A nanobody against a bacterial ABM domain-containing protein

The binder covered a surface of this ABM domain-containing protein where helices and loops lay beside a set of strands, mixing nonpolar side chains with charged ones. All structures and binding effects described here were computed, and however plausible, none was measured.

Target sequence: MIERHVTFNVIPGKEKDFETLFKEEYSIAMSRQPGFGSVTLLKEHEKEAVYQMVIRFQSLETAAAWRDPADQKALSPKIKALYKESTVQVYEVITQKIAS

Starting nanobody: QVQLQESGGGLVQAGGSLRLSCAASGTISRIYEMGWYRQAPGKEREFVATIISERYIAYADSVKGRFTISRDNAKNTVYLQMNSLKPEDTAVYYCAVDGGRGPFDLYWGQGTQVTVSS

Here is the predicted structure of the unmutated complex.
């Protein structure tokens, strides 16, 4: 199981648009992909316009397979208009504990 | 902008080998992930292999043990060594590069034809 952390530097003033697009379109499209585990969008507590998307997939293979040209065509221009830069790191999930 | 130039496709007998290359050029601040996808006639495009680093490589089950992905970061080039080729591997092979703007900054090559004769 892997987790992709994507840090976005969002264009100032576009924060609500960015959050709405993730909630209403991107997360839904991602949730339909085989091997999808979860997605969480985080806003950095002390920095303006800094967000992190935390995506969990069953494997690197399933994460790579979701790159559907149709999803790219529909969502890519909308999202790219809202941020300046992004970086990606990939983690292997070693352990997780969830409150019971 | 990122420009992708693919090479190495062609016609080969079953059991043979080919090496695909894809060089990325243009205004590139960072390339995080590079990969290969293929589309056979009448089928949807499917994942073949992806590489982030030497530690983070994945293959589709259908090619494991036969194909090897690698990259040369100095040249921004990704390679696909294809061994023990089968007629089922016949497809247009596309490279894909995640540009410097995250997962939505994807660039696709024009594709290179690989034909494996029986």
């Amino acid at each position: 199981m892997i987790e992709r952390h994507v840090t976005f530097n969002v264009i100032p003033g576009k924060e609500k648009d960015f959050e709405t697009l993730f909630k209403e379109e991107y997360s839904i499209a991602m949730s339909r992909q085989p091997g999808f585990g979860s997605v969480t969008l985080l806003k950095e507590h002390e920095k303006e316009a800094v967000y992190q998307m935390v995506i969990r997939f069953q494997s690197l293979e399933t994460a790579a397979a979701w790159r559907d040209p149709a999803d790219q065509k529909a969502l890519s221009p909308k999202i790219k208009a809202l941020y300046k830069e992004s970086t990606v790191q990939v983690y292997e999930v070693i352990t997780q504990k969830i409150a019971s | 902008q990122v420009q992708l130039q693919e090479s190495g496709g062609g016609l080969v007998q079953a059991g043979g080998s080919l090496r695909l290359s894809c060089a990325a050029s243009g205004t590139i601040s960072r390339i995080y992930e590079m990969g290969w996808y293929r589309q056979a006639p009448g089928k949807e495009r499917e994942f073949v292999a992806t590489i982030i680093s030497e530690r983070y490589i994945a293959y589709a089950d259908s090619v494991k043990g036969r194909f090897t992905i690698s990259r040369d970061n100095a040249k921004n080039t990704v390679y696909l060594q294809m061994n023990s080729l089968k007629p089922e591997d016949t497809a247009v092979y596309y490279c894909a590069v995640d540009g410097g703007r995250g997962p939505f900054d994807l660039y696709w090559g024009q594709g290179t034809q690989v034909t494996v004769s029986s």

Numbering runs sequentially along each chain and follows no antibody scheme. Replaced residues always belong to the binder, and the residues they contact belong to the target.

The first variant, F104->L, changed a CDR3 ring that lay against the target's F8, Y26, I79 and K80. It was predicted to leave the starting design the better binder. No reliable placement emerged, so the contacts offered no explanation, though leucine may have been too small.

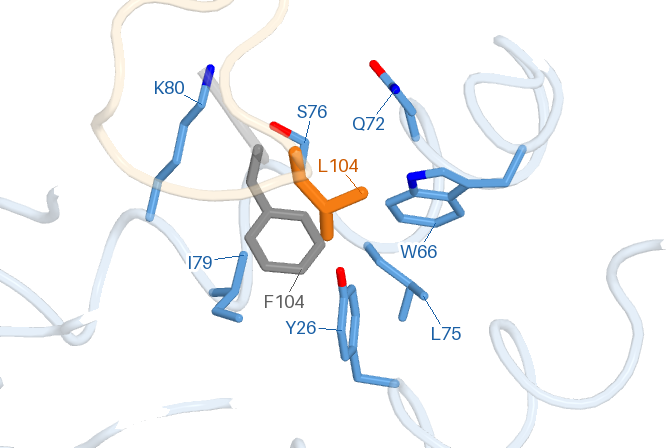
F104->L near target Y26, W66 and I79, with the old side chain gray, the new one orange and target residues blue. Each close-up shows one of several predicted models, with close polar atoms joined by dashes; only those that persist from model to model count as bonds in the text.

Y56->L in CDR2 came with R101->N in CDR3. Y56 had rested on target L60, while R101 had hydrogen-bonded to K80, Y83 and S86. The variant seemed, in the model, to bind more strongly than the start and became the best design so far. L56 lay against E92, N101 only grazed K80 and Y83, and binder T50 and I52 picked up target L60. The gain could not be assigned to either replacement alone.

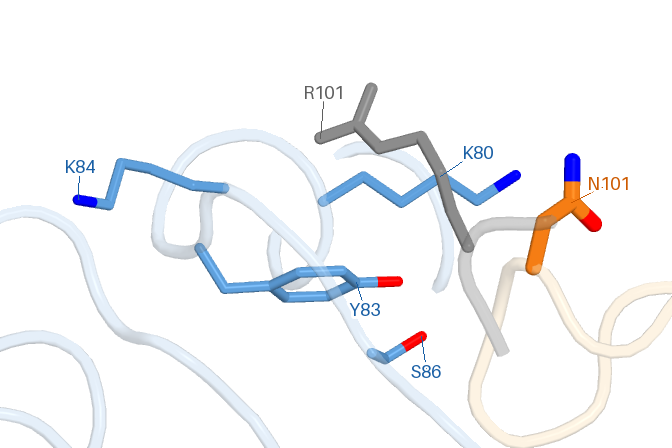
R101->N with target K80, Y83, K84 and S86.

L56->F put a ring in place of the leucine beside target E92. The variant looked neither better nor worse in predicted binding and was not kept. F56 reached I2, L60, V90, Y91 and E92, but binder I52 lost L60, which may have offset the broader contact.

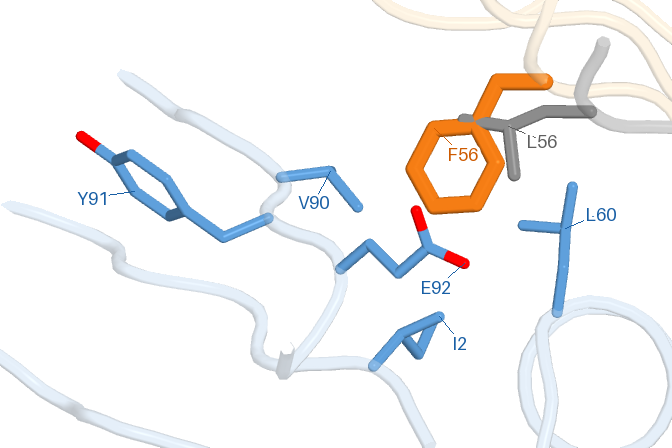
L56->F with target I2, L60, V90, Y91 and E92.

R55->Q removed a CDR2 charge that only brushed target E92. This left computed binding about as it was, and R55 stayed. Q55 found no lasting partner, suggesting that the nearby opposite charges had contributed little.

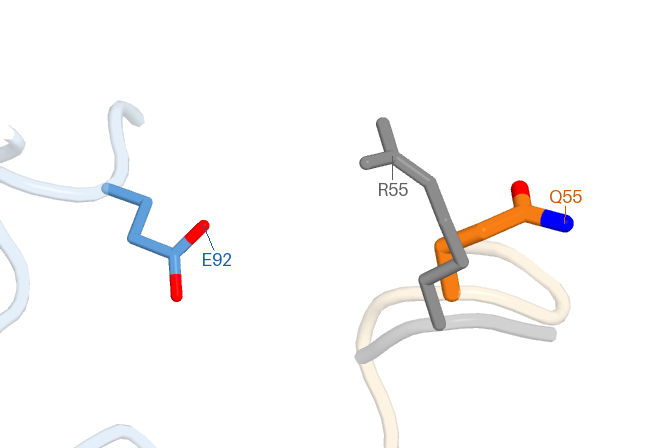
R55->Q with target E92.

R55->N was paired with G100->H, at a CDR3 glycine that just reached target S86. The best design so far was predicted to remain the better binder. N55 made no stable contact, H100 skimmed S86 and T87, and binder L56 lost target E92. Since position 55 had tolerated glutamine, histidine was the likelier cause, although it was not tested alone.

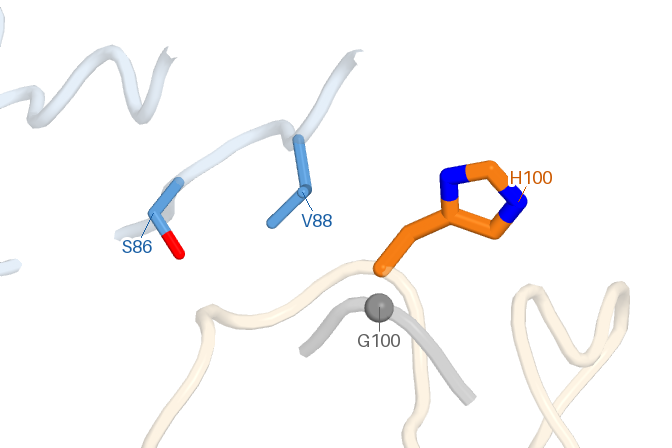
G100->H with target S86 and V88.

R55->Y placed an aromatic residue at the same marginal contact with target E92. The variant seemed to bind about as strongly in the model as the best design so far and was set aside. Y55 held no lasting contact, again pointing to a peripheral position.

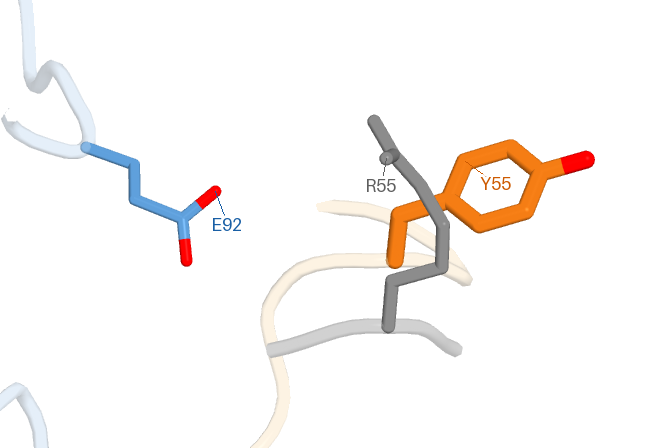
R55->Y with target E92.

I57->V shortened a CDR2 side chain that scarcely met target L60. Its predicted binding looked no better or worse, so I57 remained. Valine touched L60 just as lightly, and the missing methyl group probably had little to do.

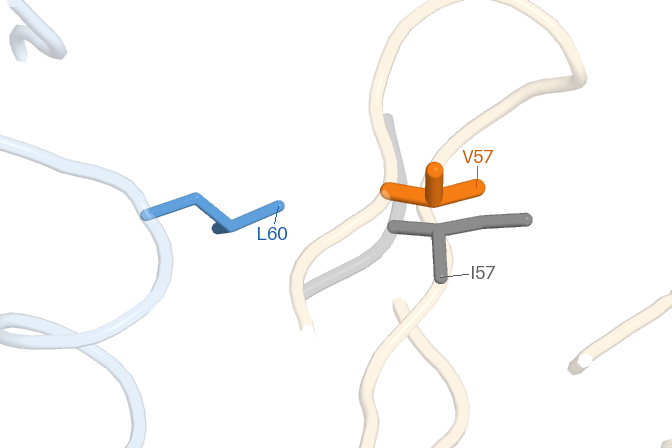
I57->V with target L60.

F104->P replaced a ring that by then sat among the target's R4, Y26, M30, I55, F57, W66, R67 and Q72, with backbone hydrogen bonds to the last two. The replacement weakened predicted binding and was dropped. Proline retained only Y26 and W66, probably because it is small and cannot donate a backbone hydrogen bond.

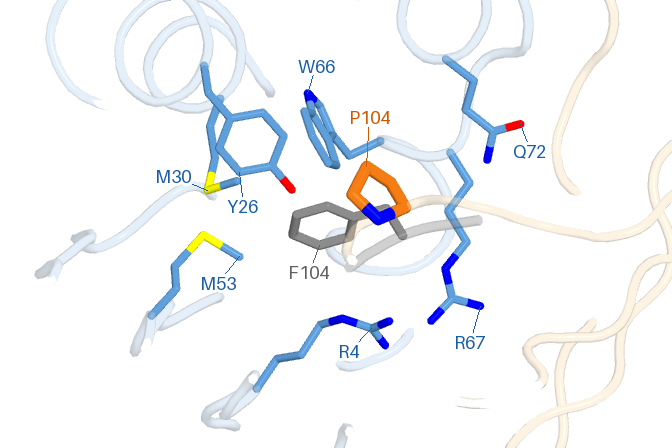
F104->P with target R4, Y26, M30, W66, R67 and Q72.

L56->Y restored tyrosine beside target E92, while F104->T took the ring out of that same pocket. The best design so far was predicted to stay far ahead, and the variant could not be placed reliably. Small, polar threonine was the likelier cause, given the other losses at 104, but the two effects were not separated.

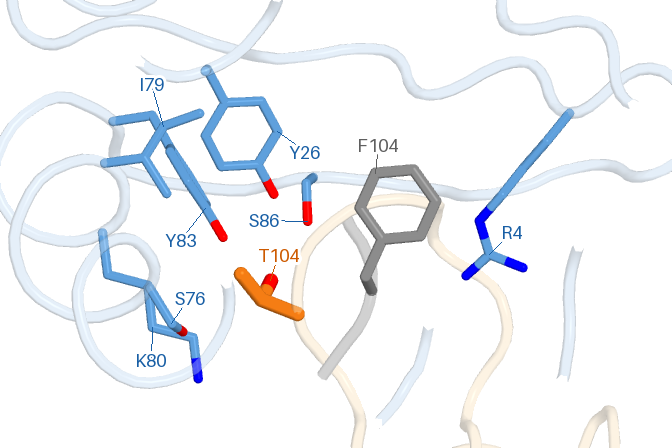
F104->T, with the variant laid onto the earlier design's pose, near target Y26, I79 and Y83.

Y32->K changed a CDR1 tyrosine that had no consistent target contact at this stage. The variant seemed about equal in modelled binding and was not adopted. Lysine only grazed V88 and Q89, apparently exchanging one loosely engaged residue for another.

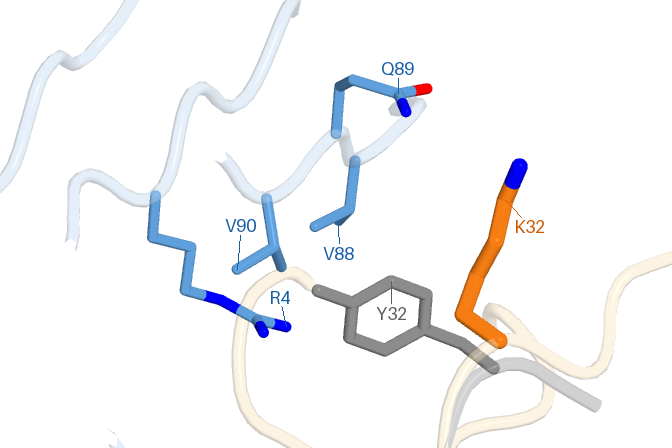
Y32->K with target V88, Q89 and V90.

L56->I moved the branch point of the side chain lying against target E92. In the predictions this looked like a worse binder, and leucine stayed. I56 hardly reached L60 or E92. As phenylalanine had been tolerated, branching next to the backbone may have been the problem.

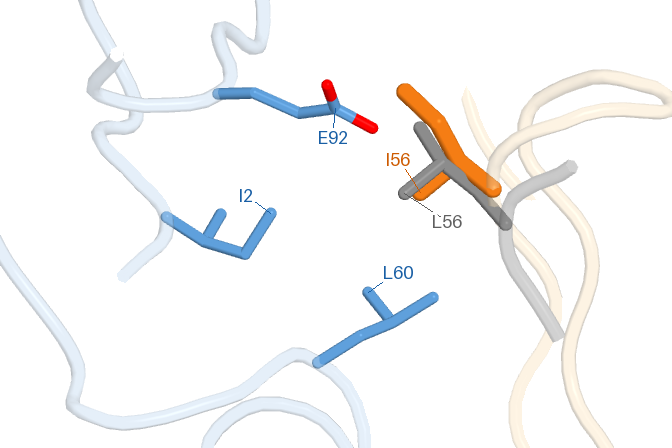
L56->I with target I2, L60 and E92.

G102->H added a side chain where CDR3 passed lightly over target R4, Y83, S86 and V88. It weakened computed binding and was discarded. Histidine hydrogen-bonded to S76 and pressed against I79, K80 and Y83, but binder P103 lost I79 and F104 lost R4. The added bulk probably shifted its neighbors.

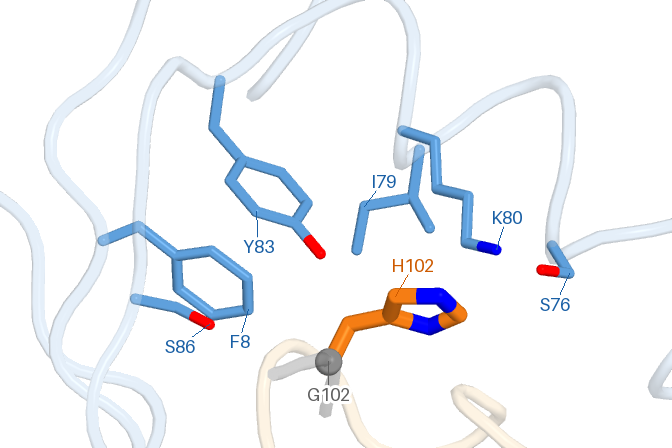
G102->H with target S76, I79, K80 and Y83.

L106->N made a polar residue of the CDR3 leucine resting on target R67. The variant was predicted to outperform the best design so far and took its place. Asparagine kept that contact and hydrogen-bonded to R67 and Q72, which plausibly suited this polar rim better than leucine. Binder E33 also formed a salt bridge with target R4.

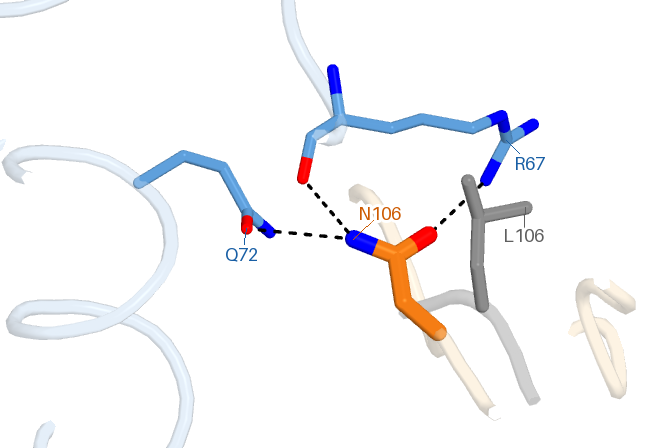
L106->N with target R67 and Q72.

Y32->L changed a tyrosine that now lay along target V88, Q89 and V90 and hydrogen-bonded to the V90 backbone. The variant seemed to bind more strongly in the model and was carried forward. Leucine touched just V88 and V90. A compact nonpolar group may have fitted the valines better than tyrosine or lysine, although the contacts alone did not show why.

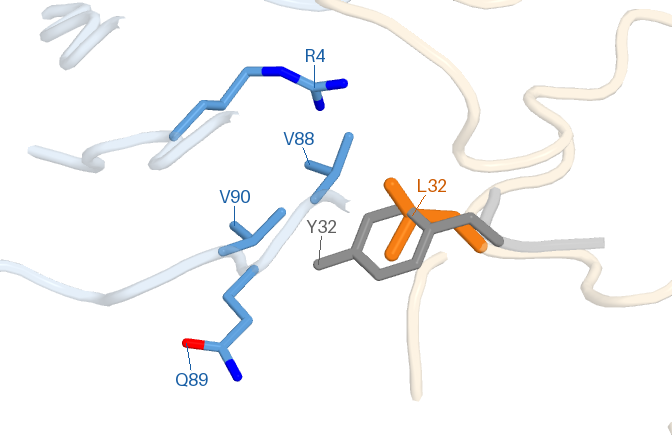
Y32->L with target V88, Q89 and V90.

E33->F replaced a CDR1 glutamate that formed salt bridges with target R4 and R67. The variant looked like a far worse binder in the predictions and was rejected. Phenylalanine lay against L60, A63, A64 and V90, and binder R45 lost its salt bridge with target D68. Nonpolar contact apparently could not make up for removing a partner of both arginines.

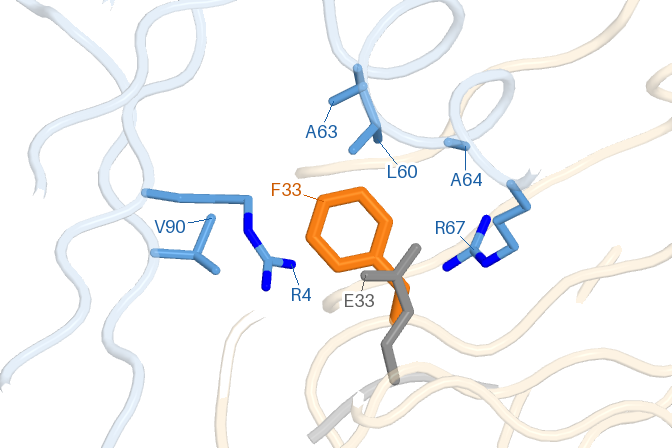
E33->F with target R4, L60, A64, R67 and V90.

T50->Q and Y59->R changed CDR2, where T50 touched target L60 and A64 and Y59 brushed E61. Together they weakened predicted binding, and neither was kept. Q50 held only A64, while R59 remained marginal to E61 despite its opposite charge. Losing L60 may have mattered, but neither replacement was isolated.

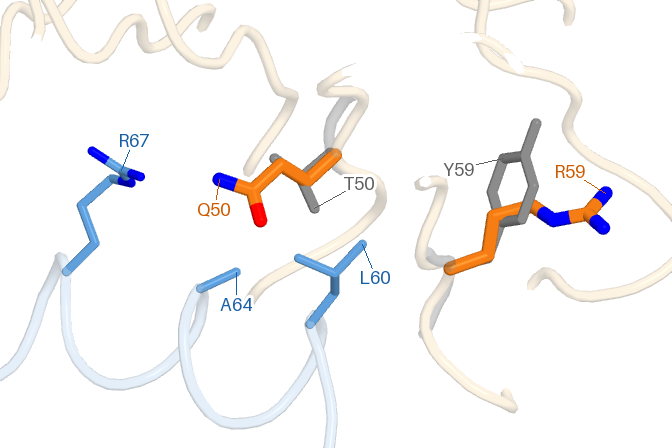
T50->Q and Y59->R with target L60, A64 and R67.

F104->W enlarged the ring, then seated against target R4, F57, W66 and R67. The variant was predicted to match the best design so far, and phenylalanine stayed. Tryptophan added A63 and Q72, while binder N101 and G102 lost backbone hydrogen bonds. The pocket appeared to accept either aromatic residue, with no net reward for extra size.

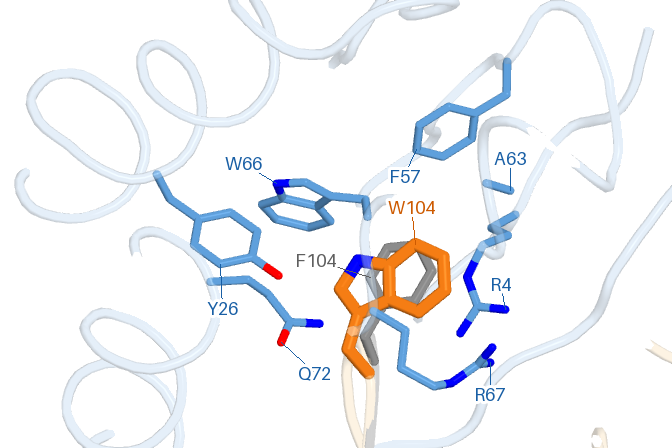
F104->W with target R4, F57, A63, W66, R67 and Q72.

N106->Y replaced the asparagine hydrogen-bonded to target R67 and Q72. The variant seemed to bind more strongly in the model and became the best design so far. Tyrosine lay against both residues, with a backbone hydrogen bond to Q72, and binder G100 paired with the backbone of target V88. A broad ring can cover an arginine while tolerating polar surroundings, which may explain its advantage over asparagine and leucine.

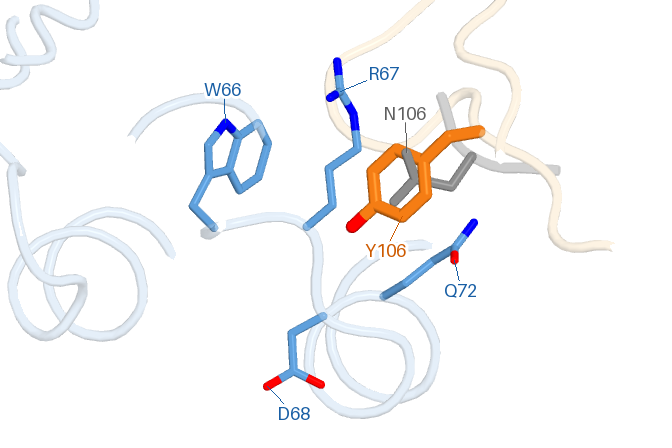
N106->Y with target W66, R67, D68 and Q72.

N101->S shortened a residue in only faint contact with target Y83, S86 and T87. The variant looked like a worse binder by prediction, so asparagine remained. Serine gained a backbone hydrogen bond to S86, while binder L56 lost target L60. These contacts did not clearly explain the decline.

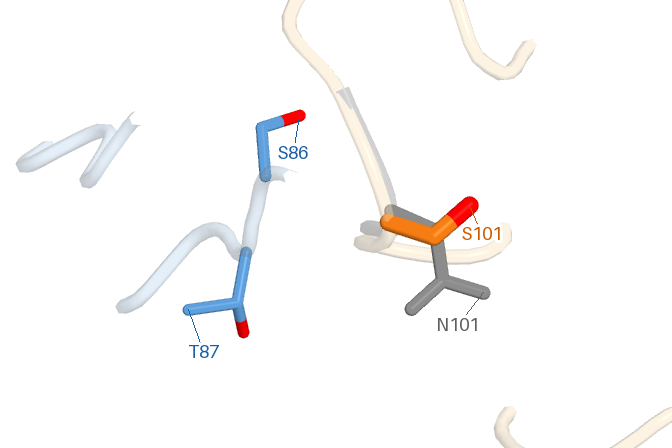
N101->S with target S86 and T87.

The best design overall carried Y32->L, Y56->L, R101->N and L106->Y. It was predicted to bind far better than the start, with a confidently modelled interface.

Final nanobody: QVQLQESGGGLVQAGGSLRLSCAASGTISRILEMGWYRQAPGKEREFVATIISERLIAYADSVKGRFTISRDNAKNTVYLQMNSLKPEDTAVYYCAVDGGNGPFDYYWGQGTQVTVSS

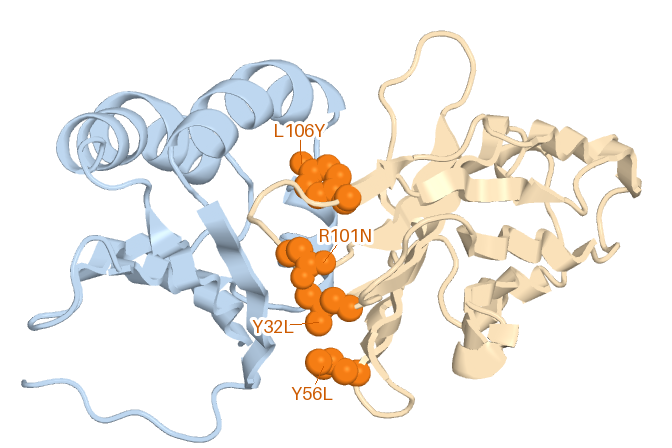
The final complex, with the target pale blue, the binder pale orange and side chains that differ from the start as orange spheres.

The predictions favored an aromatic residue at binder position 104, where leucine and proline fell short. Its contacts shifted between models, ending among target Y26, W66, Q72, L75, S76 and I79, while binder P103 covered target F8, Y26, I79 and Y83. They also favored acidic partners for the target's arginines: in the final model, binder E33 paired with R67, and binder D98 with both R4 and R67. At binder 106, tyrosine did best against target R67 and Q72, followed by asparagine.

Elsewhere, the predictions favored leucine at binder 32 over target V88 and V90, leucine or phenylalanine at 56 near target L60 and E92, and asparagine over serine at 101. Binder Y37, F47, T50 and A58 covered the target helix around L60 to A65, while binder 55 and 57 offered no gain with the residues tried. The predictions argued against a ring in place of E33, isoleucine at 56, and bulk at G102 and possibly G100, even where a replacement brought new contacts.